A tyrosine near the end of the target, a DUF4279 domain-containing protein from Nostocales, met five side chains of the starting nanobody. It lay on a face of β-strands that also carried other aromatic rings and two arginines, with loops at the edges.

Target sequence: MSNNNLATLVITSSVLTTQDITNYLKINPNRSHEKGTPLNPRIPDKNIRDESSWMLRSKLNQENSLEEKINELLDIVQSNLDLFREIEKYIDVEIYCSLFLREKSSTFYLSSKTLAKISAIPIDIIVAIYPYDESEQN

Starting nanobody (VHH): QVQLQESGGGLVQAGGSLRLSCVASGRTVDDNLMVWFRQAPGKERKFVAAIYEDAEFYAESVKGRFTISRDNAKNTVHLQMNSLKPEDTAVYYCHSEDLGDYEQYWGKGTQVTVSS

Predicted starting complex, target first:
Amino acid sequence: MSNNNLATLVITSSVLTTQDITNYLKINPNRSHEKGTPLNPRIPDKNIRDESSWMLRSKLNQENSLEEKINELLDIVQSNLDLFREIEKYIDVEIYCSLFLREKSSTFYLSSKTLAKISAIPIDIIVAIYPYDESEQN
Amino acid sequence: QVQLQESGGGLVQAGGSLRLSCVASGRTVDDNLMVWFRQAPGKERKFVAAIYEDAEFYAESVKGRFTISRDNAKNTVHLQMNSLKPEDTAVYYCHSEDLGDYEQYWGKGTQVTVSS
């Protein structure tokens, strides 16, 4: 069985709103936060966000590899490359990945084609790795 | 100031159940990746379960026995632990990650002890 994994395209900005990003891409995010809002609305004068965050999770399921999910998200960037180049100085673009290991070791693969898509604009790839729990394994 | 507070740990007989809660203060966590870890004495901290939006992830050692859930109205994440075994004995930690700014938060842990 493949490892559990998650990939999310994250666009942050201290200048553009998440509504701006949605309007430019014509894609609604799964989650968004606006600069200037509190981290907890029940405590509205504390922990105020200093950036807007626009987050879109890969729609692919648990059977898909992490690279397949990364490529799905990179295709959004590729389809909007002129826009991303225009607003590049106002945003940070990341693909945030979570890998929940099901075995002691695992491999994670990025093909040369995938790496070429990443190099088209500044995109960071972050992979958070969650250790395998060996409680009931041999 | 963001704080995670676990509760619901304790001593239980093998085969029993416990429900852990993690209450967040100082920020909402309904948009965060929420993770339960556990650490047995002398061992490294290990992944148990995670929830992000409607996606749930489980370590193989707990799949079918443990259920993670989230109550966004109470800013709380739960871990329902059924069919407990002595091997489940550990300190259980709640962990929160904001994918937009990489802020990570850890609770202080709650002890779960399963006796035979």

All structures and outcomes here were computed, and none was measured in an experiment. Numbering ran sequentially along each chain, with no antibody scheme. Each round mutated the best binder so far, called the template.

Round 1 made p.Tyr102His in CDR3, where the tyrosine had hydrogen-bonded to target Glu94 and rested against Glu94, Tyr96 and Ile126. The variant was predicted to outperform the starting design and became the template. Histidine kept the hydrogen bond and the packing, except against target Ile126. A smaller ring that could still bond to the carboxylate may have fitted more easily.

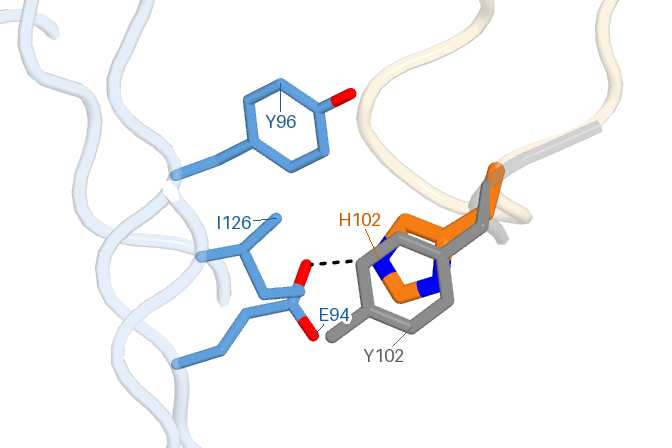
The p.Tyr102His site, with the old side chain in gray, the new one in orange and target Glu94, Tyr96 and Ile126 in blue. In every panel, a dashed line is a polar contact in that particular model; the description keeps to bonds found in a majority of the models.

Round 2 tried p.Val29Pro at a CDR1 position with no lasting target contact. With proline in place, the modelled target was engaged worse than by the template. Proline made no contact either, while binder Thr28 lost its backbone-to-backbone bond with target Leu39 and binder Glu53 its salt bridge to target Arg31. The rigid residue probably distorted the loop.

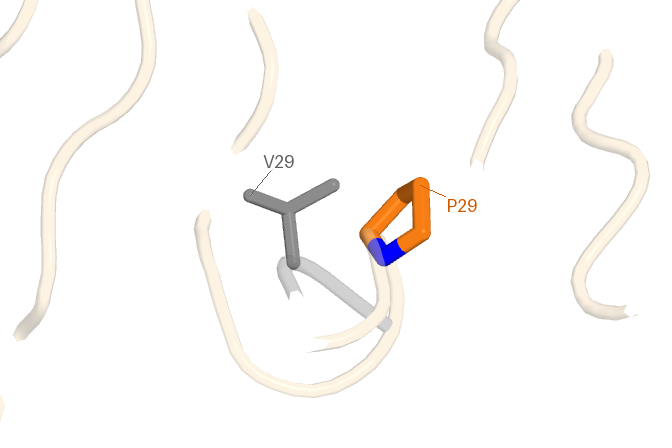
The p.Val29Pro site, with the old binder laid onto the new pose and no target residue near enough to draw.

Round 3 combined p.Thr28Leu + p.Glu97Trp. In CDR1, the threonine had bonded to the backbone of target Leu39 and touched Pro41; in CDR3, the glutamate had hydrogen-bonded to target Tyr96 and Tyr130. This binder was predicted to bind about as strongly as before, and the template stayed. Leucine lay against target Asn40 and Pro41, tryptophan against target Ile126 and Ala128. New packing and two new CDR1 salt bridges may have offset the lost hydrogen bonds.

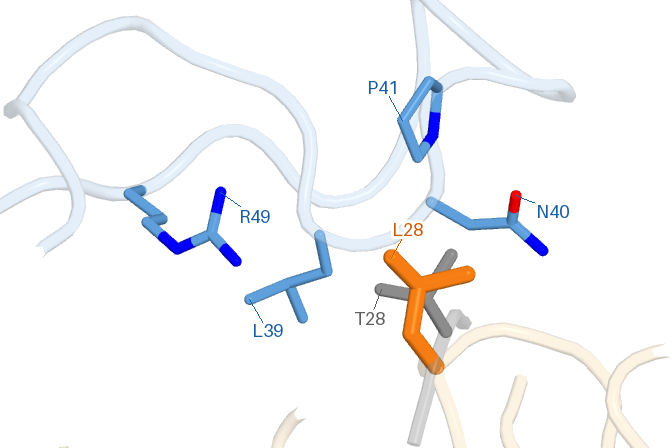
The p.Thr28Leu site with target Leu39, Asn40, Pro41 and Arg49.

Round 4 introduced p.Gly100Pro in CDR3, where glycine had only grazed target Val10, Thr12, Ser53 and Met55. The binder showed a loss in computed affinity relative to the template. Proline settled against target Thr12 and Ser53, but contacts with target His33 and Asn30 disappeared elsewhere. The loop may have needed glycine's flexibility or small size.

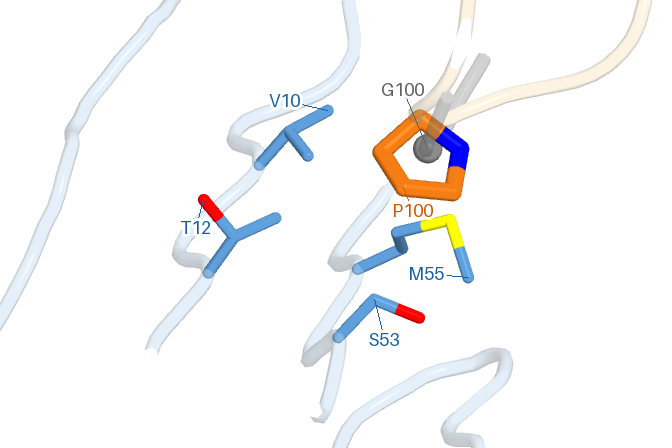
The p.Gly100Pro site with target Val10, Thr12, Ser53 and Met55.

Round 5 tested p.His102Phe, replacing the CDR3 histidine that bonded to target Glu94 and leaned on Tyr96. Modelled in the complex, the variant seemed a weaker binder. Phenylalanine touched target Glu94, Tyr96 and Ile126, as tyrosine had, but could offer no hydrogen bond. Together, the three residues suggested a preference for a compact, polar ring.

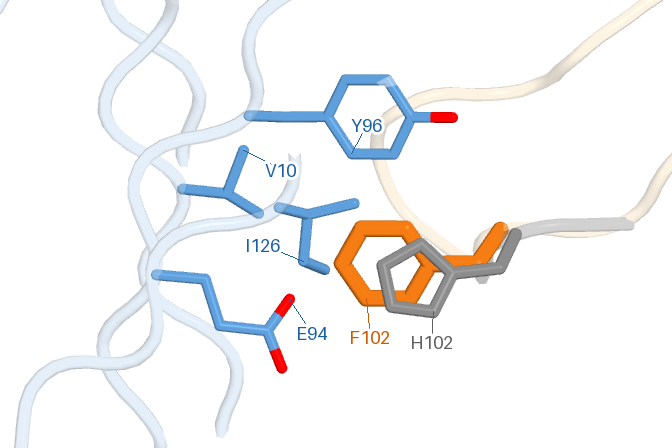
The p.His102Phe site with target Val10, Glu94, Tyr96 and Ile126.

Round 6 made p.Tyr58Phe in CDR2, at a residue in marginal contact with target Asn4. The target was expected to be bound about as well as by the template, which was retained. Phenylalanine had the same faint contact, so the hydroxyl apparently contributed little.

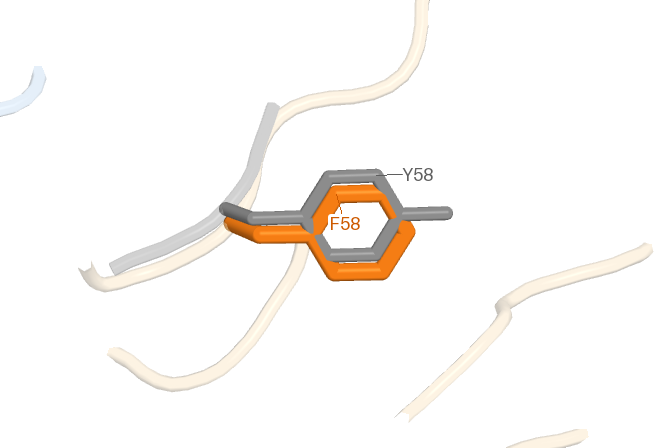
The p.Tyr58Phe site, with no target residue close enough to draw.

Round 7 brought p.Asp30Glu to CDR1, where aspartate had just brushed target Arg31. It outperformed the template in the prediction and was carried forward. Glu30 formed a backbone hydrogen bond to that arginine, while binder Thr28 gained packing against target Asn40 and lost its backbone-to-backbone bond with Leu39. With the charge unchanged, a small resettling of the loop was a plausible cause.

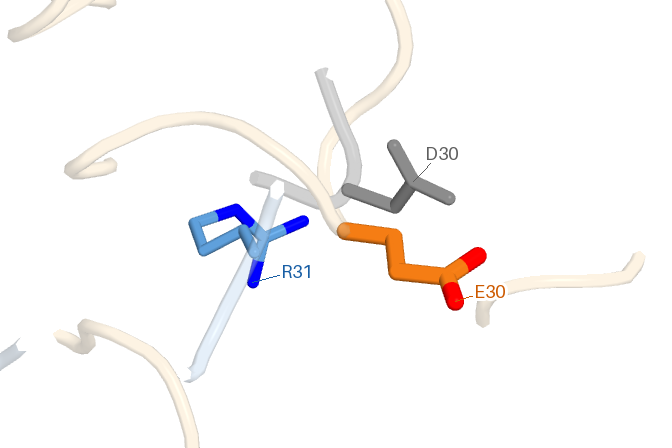
The p.Asp30Glu site with target Arg31.

Round 8 paired p.Glu53Asp + p.Leu99Val. The CDR2 glutamate had formed salt bridges with target Arg31 and Arg57, and the CDR3 leucine had sat against target Thr8 and Tyr96. With both mutations in place, predicted engagement was worse than with the template. Valine kept leucine's partners, but aspartate reached only target Arg57. The shorter acid was the likelier cause, although neither mutation was tested alone.

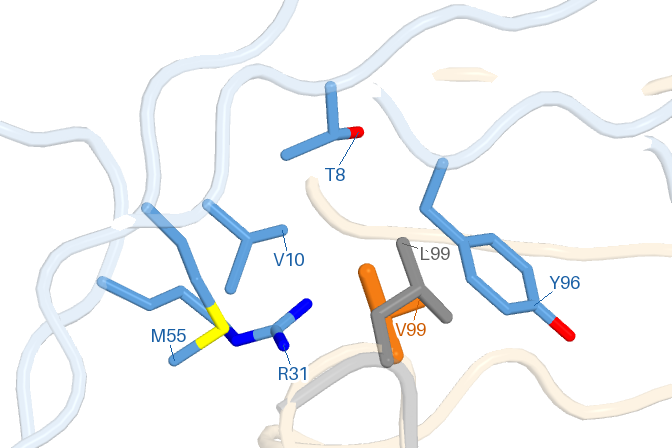
The p.Leu99Val site with target Thr8, Val10, Arg31, Met55 and Tyr96.

Round 9 applied p.Gly100Pro to the newer template, whose glycine lightly touched target Val10, Thr12 and Met55. This binder was computed to bind more weakly. Proline again met target Thr12 and Ser53, and this time binder Leu99 lost its contact with target Thr8. The same outcome on two templates supported the idea that proline strained this part of CDR3.

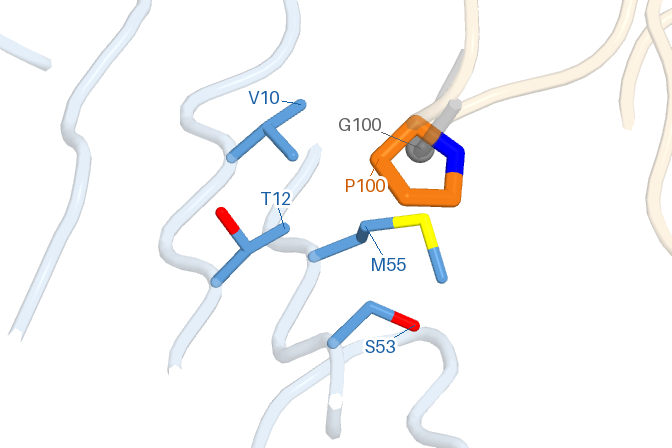
The p.Gly100Pro site beside target Val10, Thr12, Ser53 and Met55.

Round 10 tried p.Glu56Thr at a CDR2 residue with no persistent partner on the target. Predicted affinity was on a par with the template's, and the mutation was not kept. Threonine found no partner either, which probably explained the tolerance.

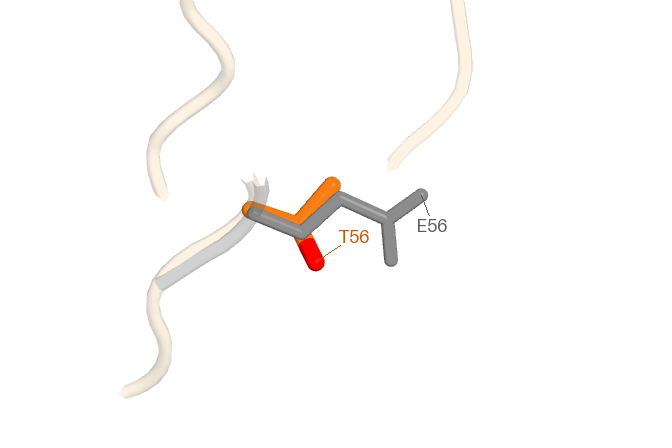
The p.Glu56Thr site, with no target residue within drawing distance.

Round 11 introduced p.Ala50Pro in CDR2, where alanine had lain against target Phe100. The modelled variant appeared to be a weaker binder. Proline kept that contact, but binder Val35 and Phe47 came away from target Tyr130, and binder Tyr52 from target Leu6. Lacking an amide hydrogen, proline may have disturbed the strand supporting these residues, at a cost that new contacts from binder Glu56 to target Leu6 and Arg57 did not repay.

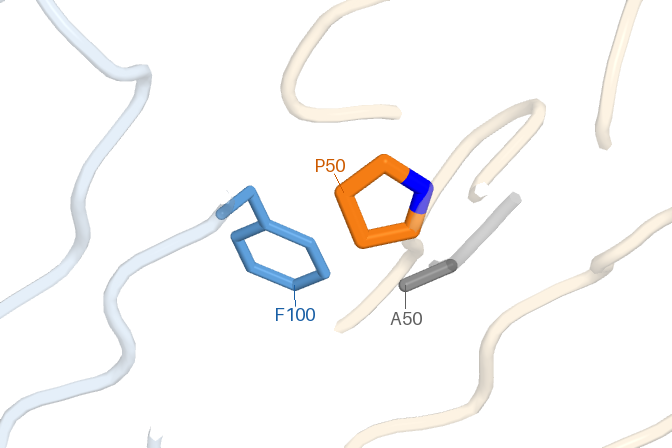
The p.Ala50Pro site with target Phe100.

Round 12 made p.Arg27Asn in CDR1, where arginine had rested on target Leu39. The target was predicted to be bound better, and this variant became the template. Asparagine kept the contact and added a backbone hydrogen bond to target Asn40, while binder Gly26 regained one to target Asn47. These bonds probably helped, as might the removal of a positive charge near an arginine-rich surface.

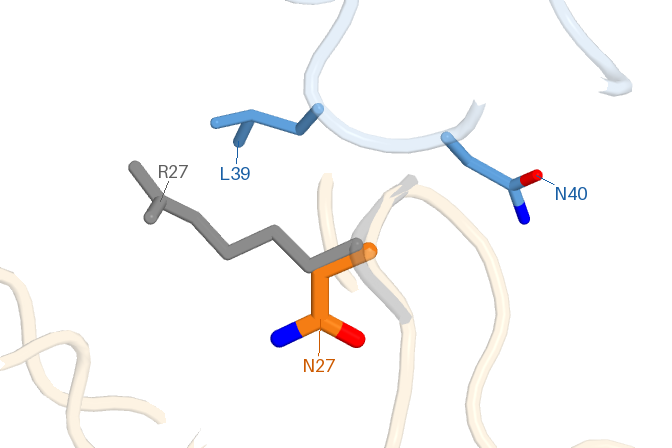
The p.Arg27Asn site with target Leu39 and Asn40.

Round 13 tested p.Phe57Asp in CDR2, replacing a ring nestled among target Asn4, Asn5, Leu6 and Phe100. It underperformed the template by a wide predicted margin. Aspartate hydrogen-bonded to target Asn4 and formed a salt bridge with Arg102, but lost the ring's other three partners, and binder Leu33 also left target Phe100. The polar gains apparently could not replace hydrophobic cover.

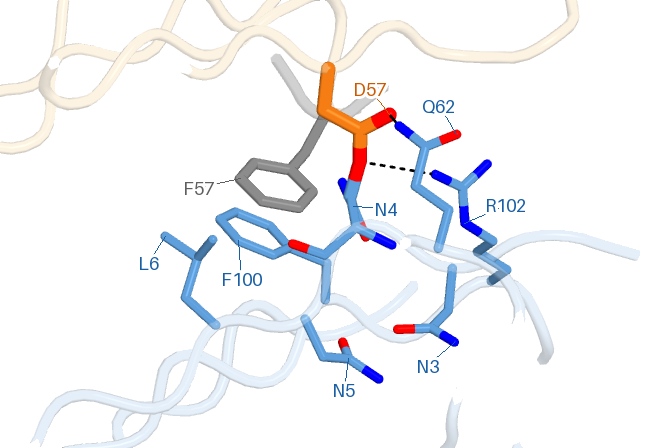
The p.Phe57Asp site with target Asn3, Asn4, Asn5, Leu6, Gln62, Phe100 and Arg102.

Round 14 combined p.Ala55Leu + p.Leu99Phe. The CDR2 alanine had scarcely reached target Leu6 and Arg57, and the CDR3 leucine had contacted target Thr8 and Tyr96. With the pair in place, the modelled target was engaged better, and both mutations entered the template. Leu55 lay along target Arg57, and Phe99 against target Leu6 and Tyr96, although a few contacts elsewhere lapsed. The larger hydrophobic side chains may have filled the interface more fully, but neither could be credited separately.

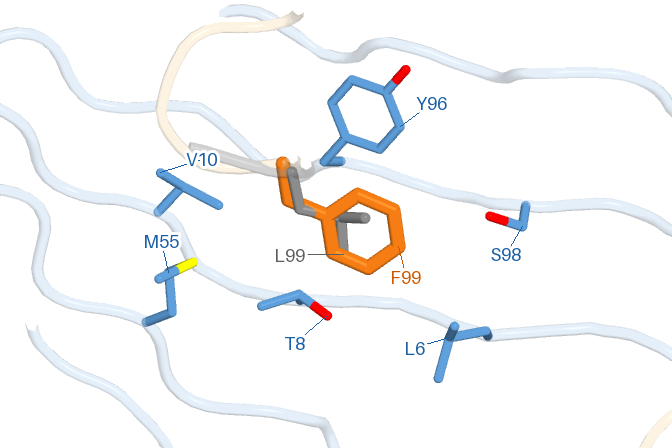
The p.Leu99Phe site with target Leu6, Thr8, Val10, Met55, Tyr96 and Ser98.

Round 15 made p.Thr28Ser + p.Glu53Ser. The CDR1 threonine had touched target Asn40, and the CDR2 glutamate had bridged target Arg31 and Arg57. This binder was predicted to bind far more weakly. Ser28 only skimmed target Leu39, and Ser53 hardly reached either arginine. Losing both salt bridges seemed the main cost, consistent with round 8, though the threonine's share remained unknown.

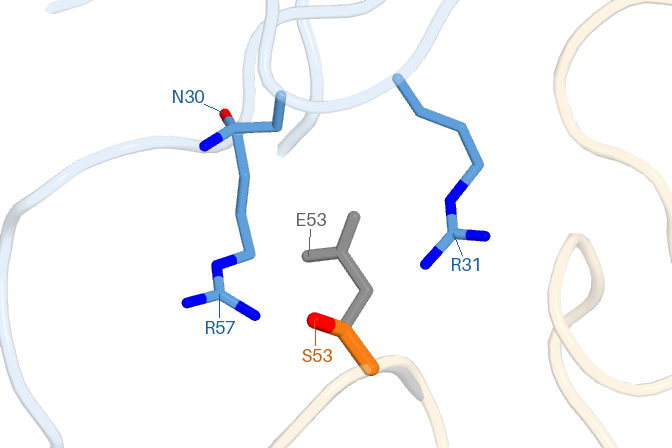
The p.Glu53Ser site with target Asn30, Arg31 and Arg57.

Round 16 paired p.Phe57Tyr + p.Glu97Met. The CDR2 ring had contacted target Asn4 and Phe100, and the CDR3 glutamate had bonded to target Tyr96 and Tyr130. Computed affinity roughly matched that of the template, which stayed. Tyrosine remained on target Phe100 and bonded to the backbone of Asn5, while methionine touched target Tyr96 without hydrogen bonds. As in round 3, the glutamate's bonds looked replaceable, unless the accompanying mutation masked a loss.

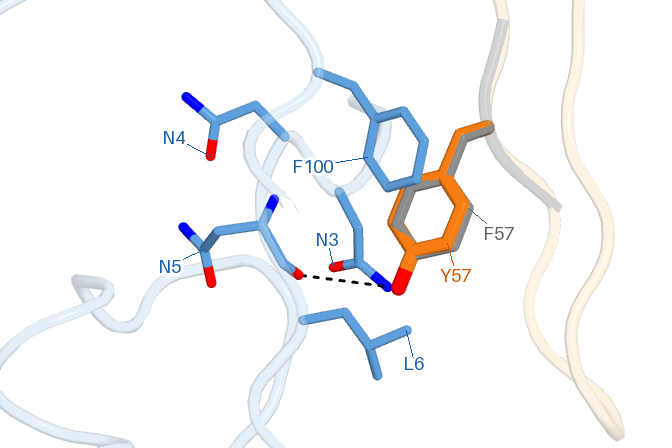
The p.Phe57Tyr site with target Asn3, Asn4, Asn5, Leu6 and Phe100.

Round 17 tried p.Asp31Tyr + p.Asp54Arg. The CDR1 aspartate had formed salt bridges with target Arg31 and Arg49, and the CDR2 aspartate with target Arg57. In the modelled complex, the variant seemed a far weaker binder. Tyrosine still lay against target Arg31, but these bridges were gone, the new arginine found no stable partner, and CDR1 lost contacts with target Leu39, Asn40 and Asn47. Poorer charge complementarity was the likely reason.

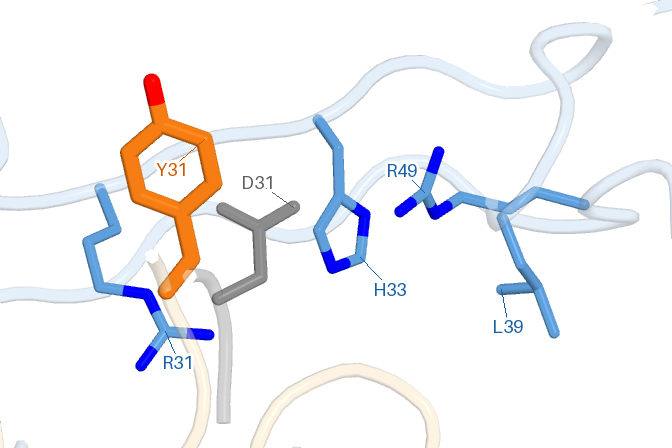
The p.Asp31Tyr site with target Arg31, His33, Leu39 and Arg49.

Round 18 introduced p.Asp31Lys + p.Tyr52Gln, replacing the same partner of target Arg31 and Arg49, along with a CDR2 tyrosine that lay against target Leu6 and Arg57. The target was expected to be bound far worse than by the template. Lysine touched target Arg31 with no salt bridge, glutamine kept only target Leu6, and binder Gly26 and Asn27 lost their holds on the target loop. Charge repulsion plausibly contributed, as might the missing ring.

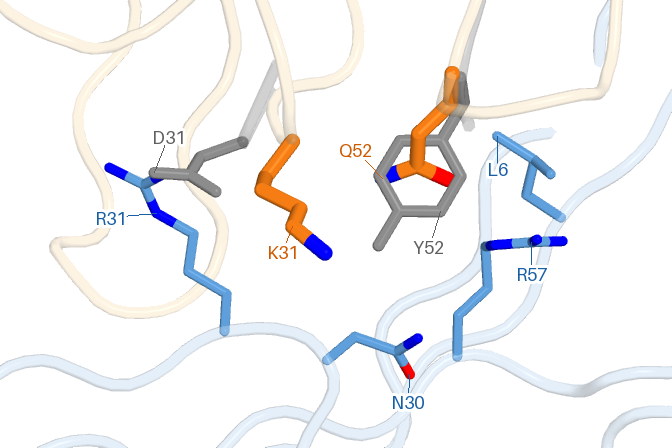
The p.Asp31Lys + p.Tyr52Gln sites, with the old binder laid onto the new pose, beside target Leu6, Asn30, Arg31 and Arg57.

The best design overall came from round 14 and carried p.Arg27Asn + p.Asp30Glu + p.Ala55Leu + p.Leu99Phe + p.Tyr102His. It was predicted to be far better than the start, and its interface was modelled with confidence.

Final nanobody: QVQLQESGGGLVQAGGSLRLSCVASGNTVEDNLMVWFRQAPGKERKFVAAIYEDLEFYAESVKGRFTISRDNAKNTVHLQMNSLKPEDTAVYYCHSEDFGDHEQYWGKGTQVTVSS

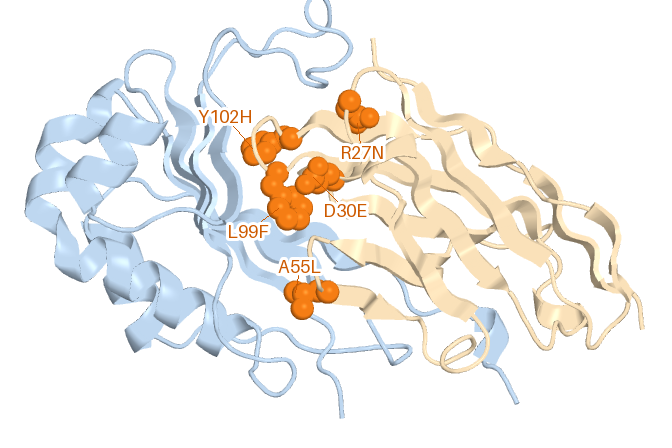
The whole final complex, with the target in pale blue, the binder in pale orange and the side chains that differ from the start as orange spheres.

The predictions favored a binder that met the target's arginines with acids: Asp31 facing target Arg31 and Arg49, Asp54 facing target Arg57, and a glutamate at binder position 53 long enough to span target Arg31 and Arg57. Every variant that altered these acids fared worse, although each carried two mutations. The models also favored hydrophobic cover over target Phe100 and Tyr130, supplied by binder Leu33, Val35, Phe37, Phe47, Ala50 and an aromatic ring at position 57.

Around that core, the preferred binder had Asn27 and Glu30 making backbone hydrogen bonds from CDR1, Leu55 and Phe99 together adding hydrophobic bulk, and a compact, polar His102 beside target Glu94. Binder positions 56 and 58, and less certainly 97, tolerated the changes tried. The predictions argued against proline at binder positions 29, 50 and 100, against trading the ring at 57 for an acid, and against shortening, neutralizing or reversing the acids that bridged to the target's arginines.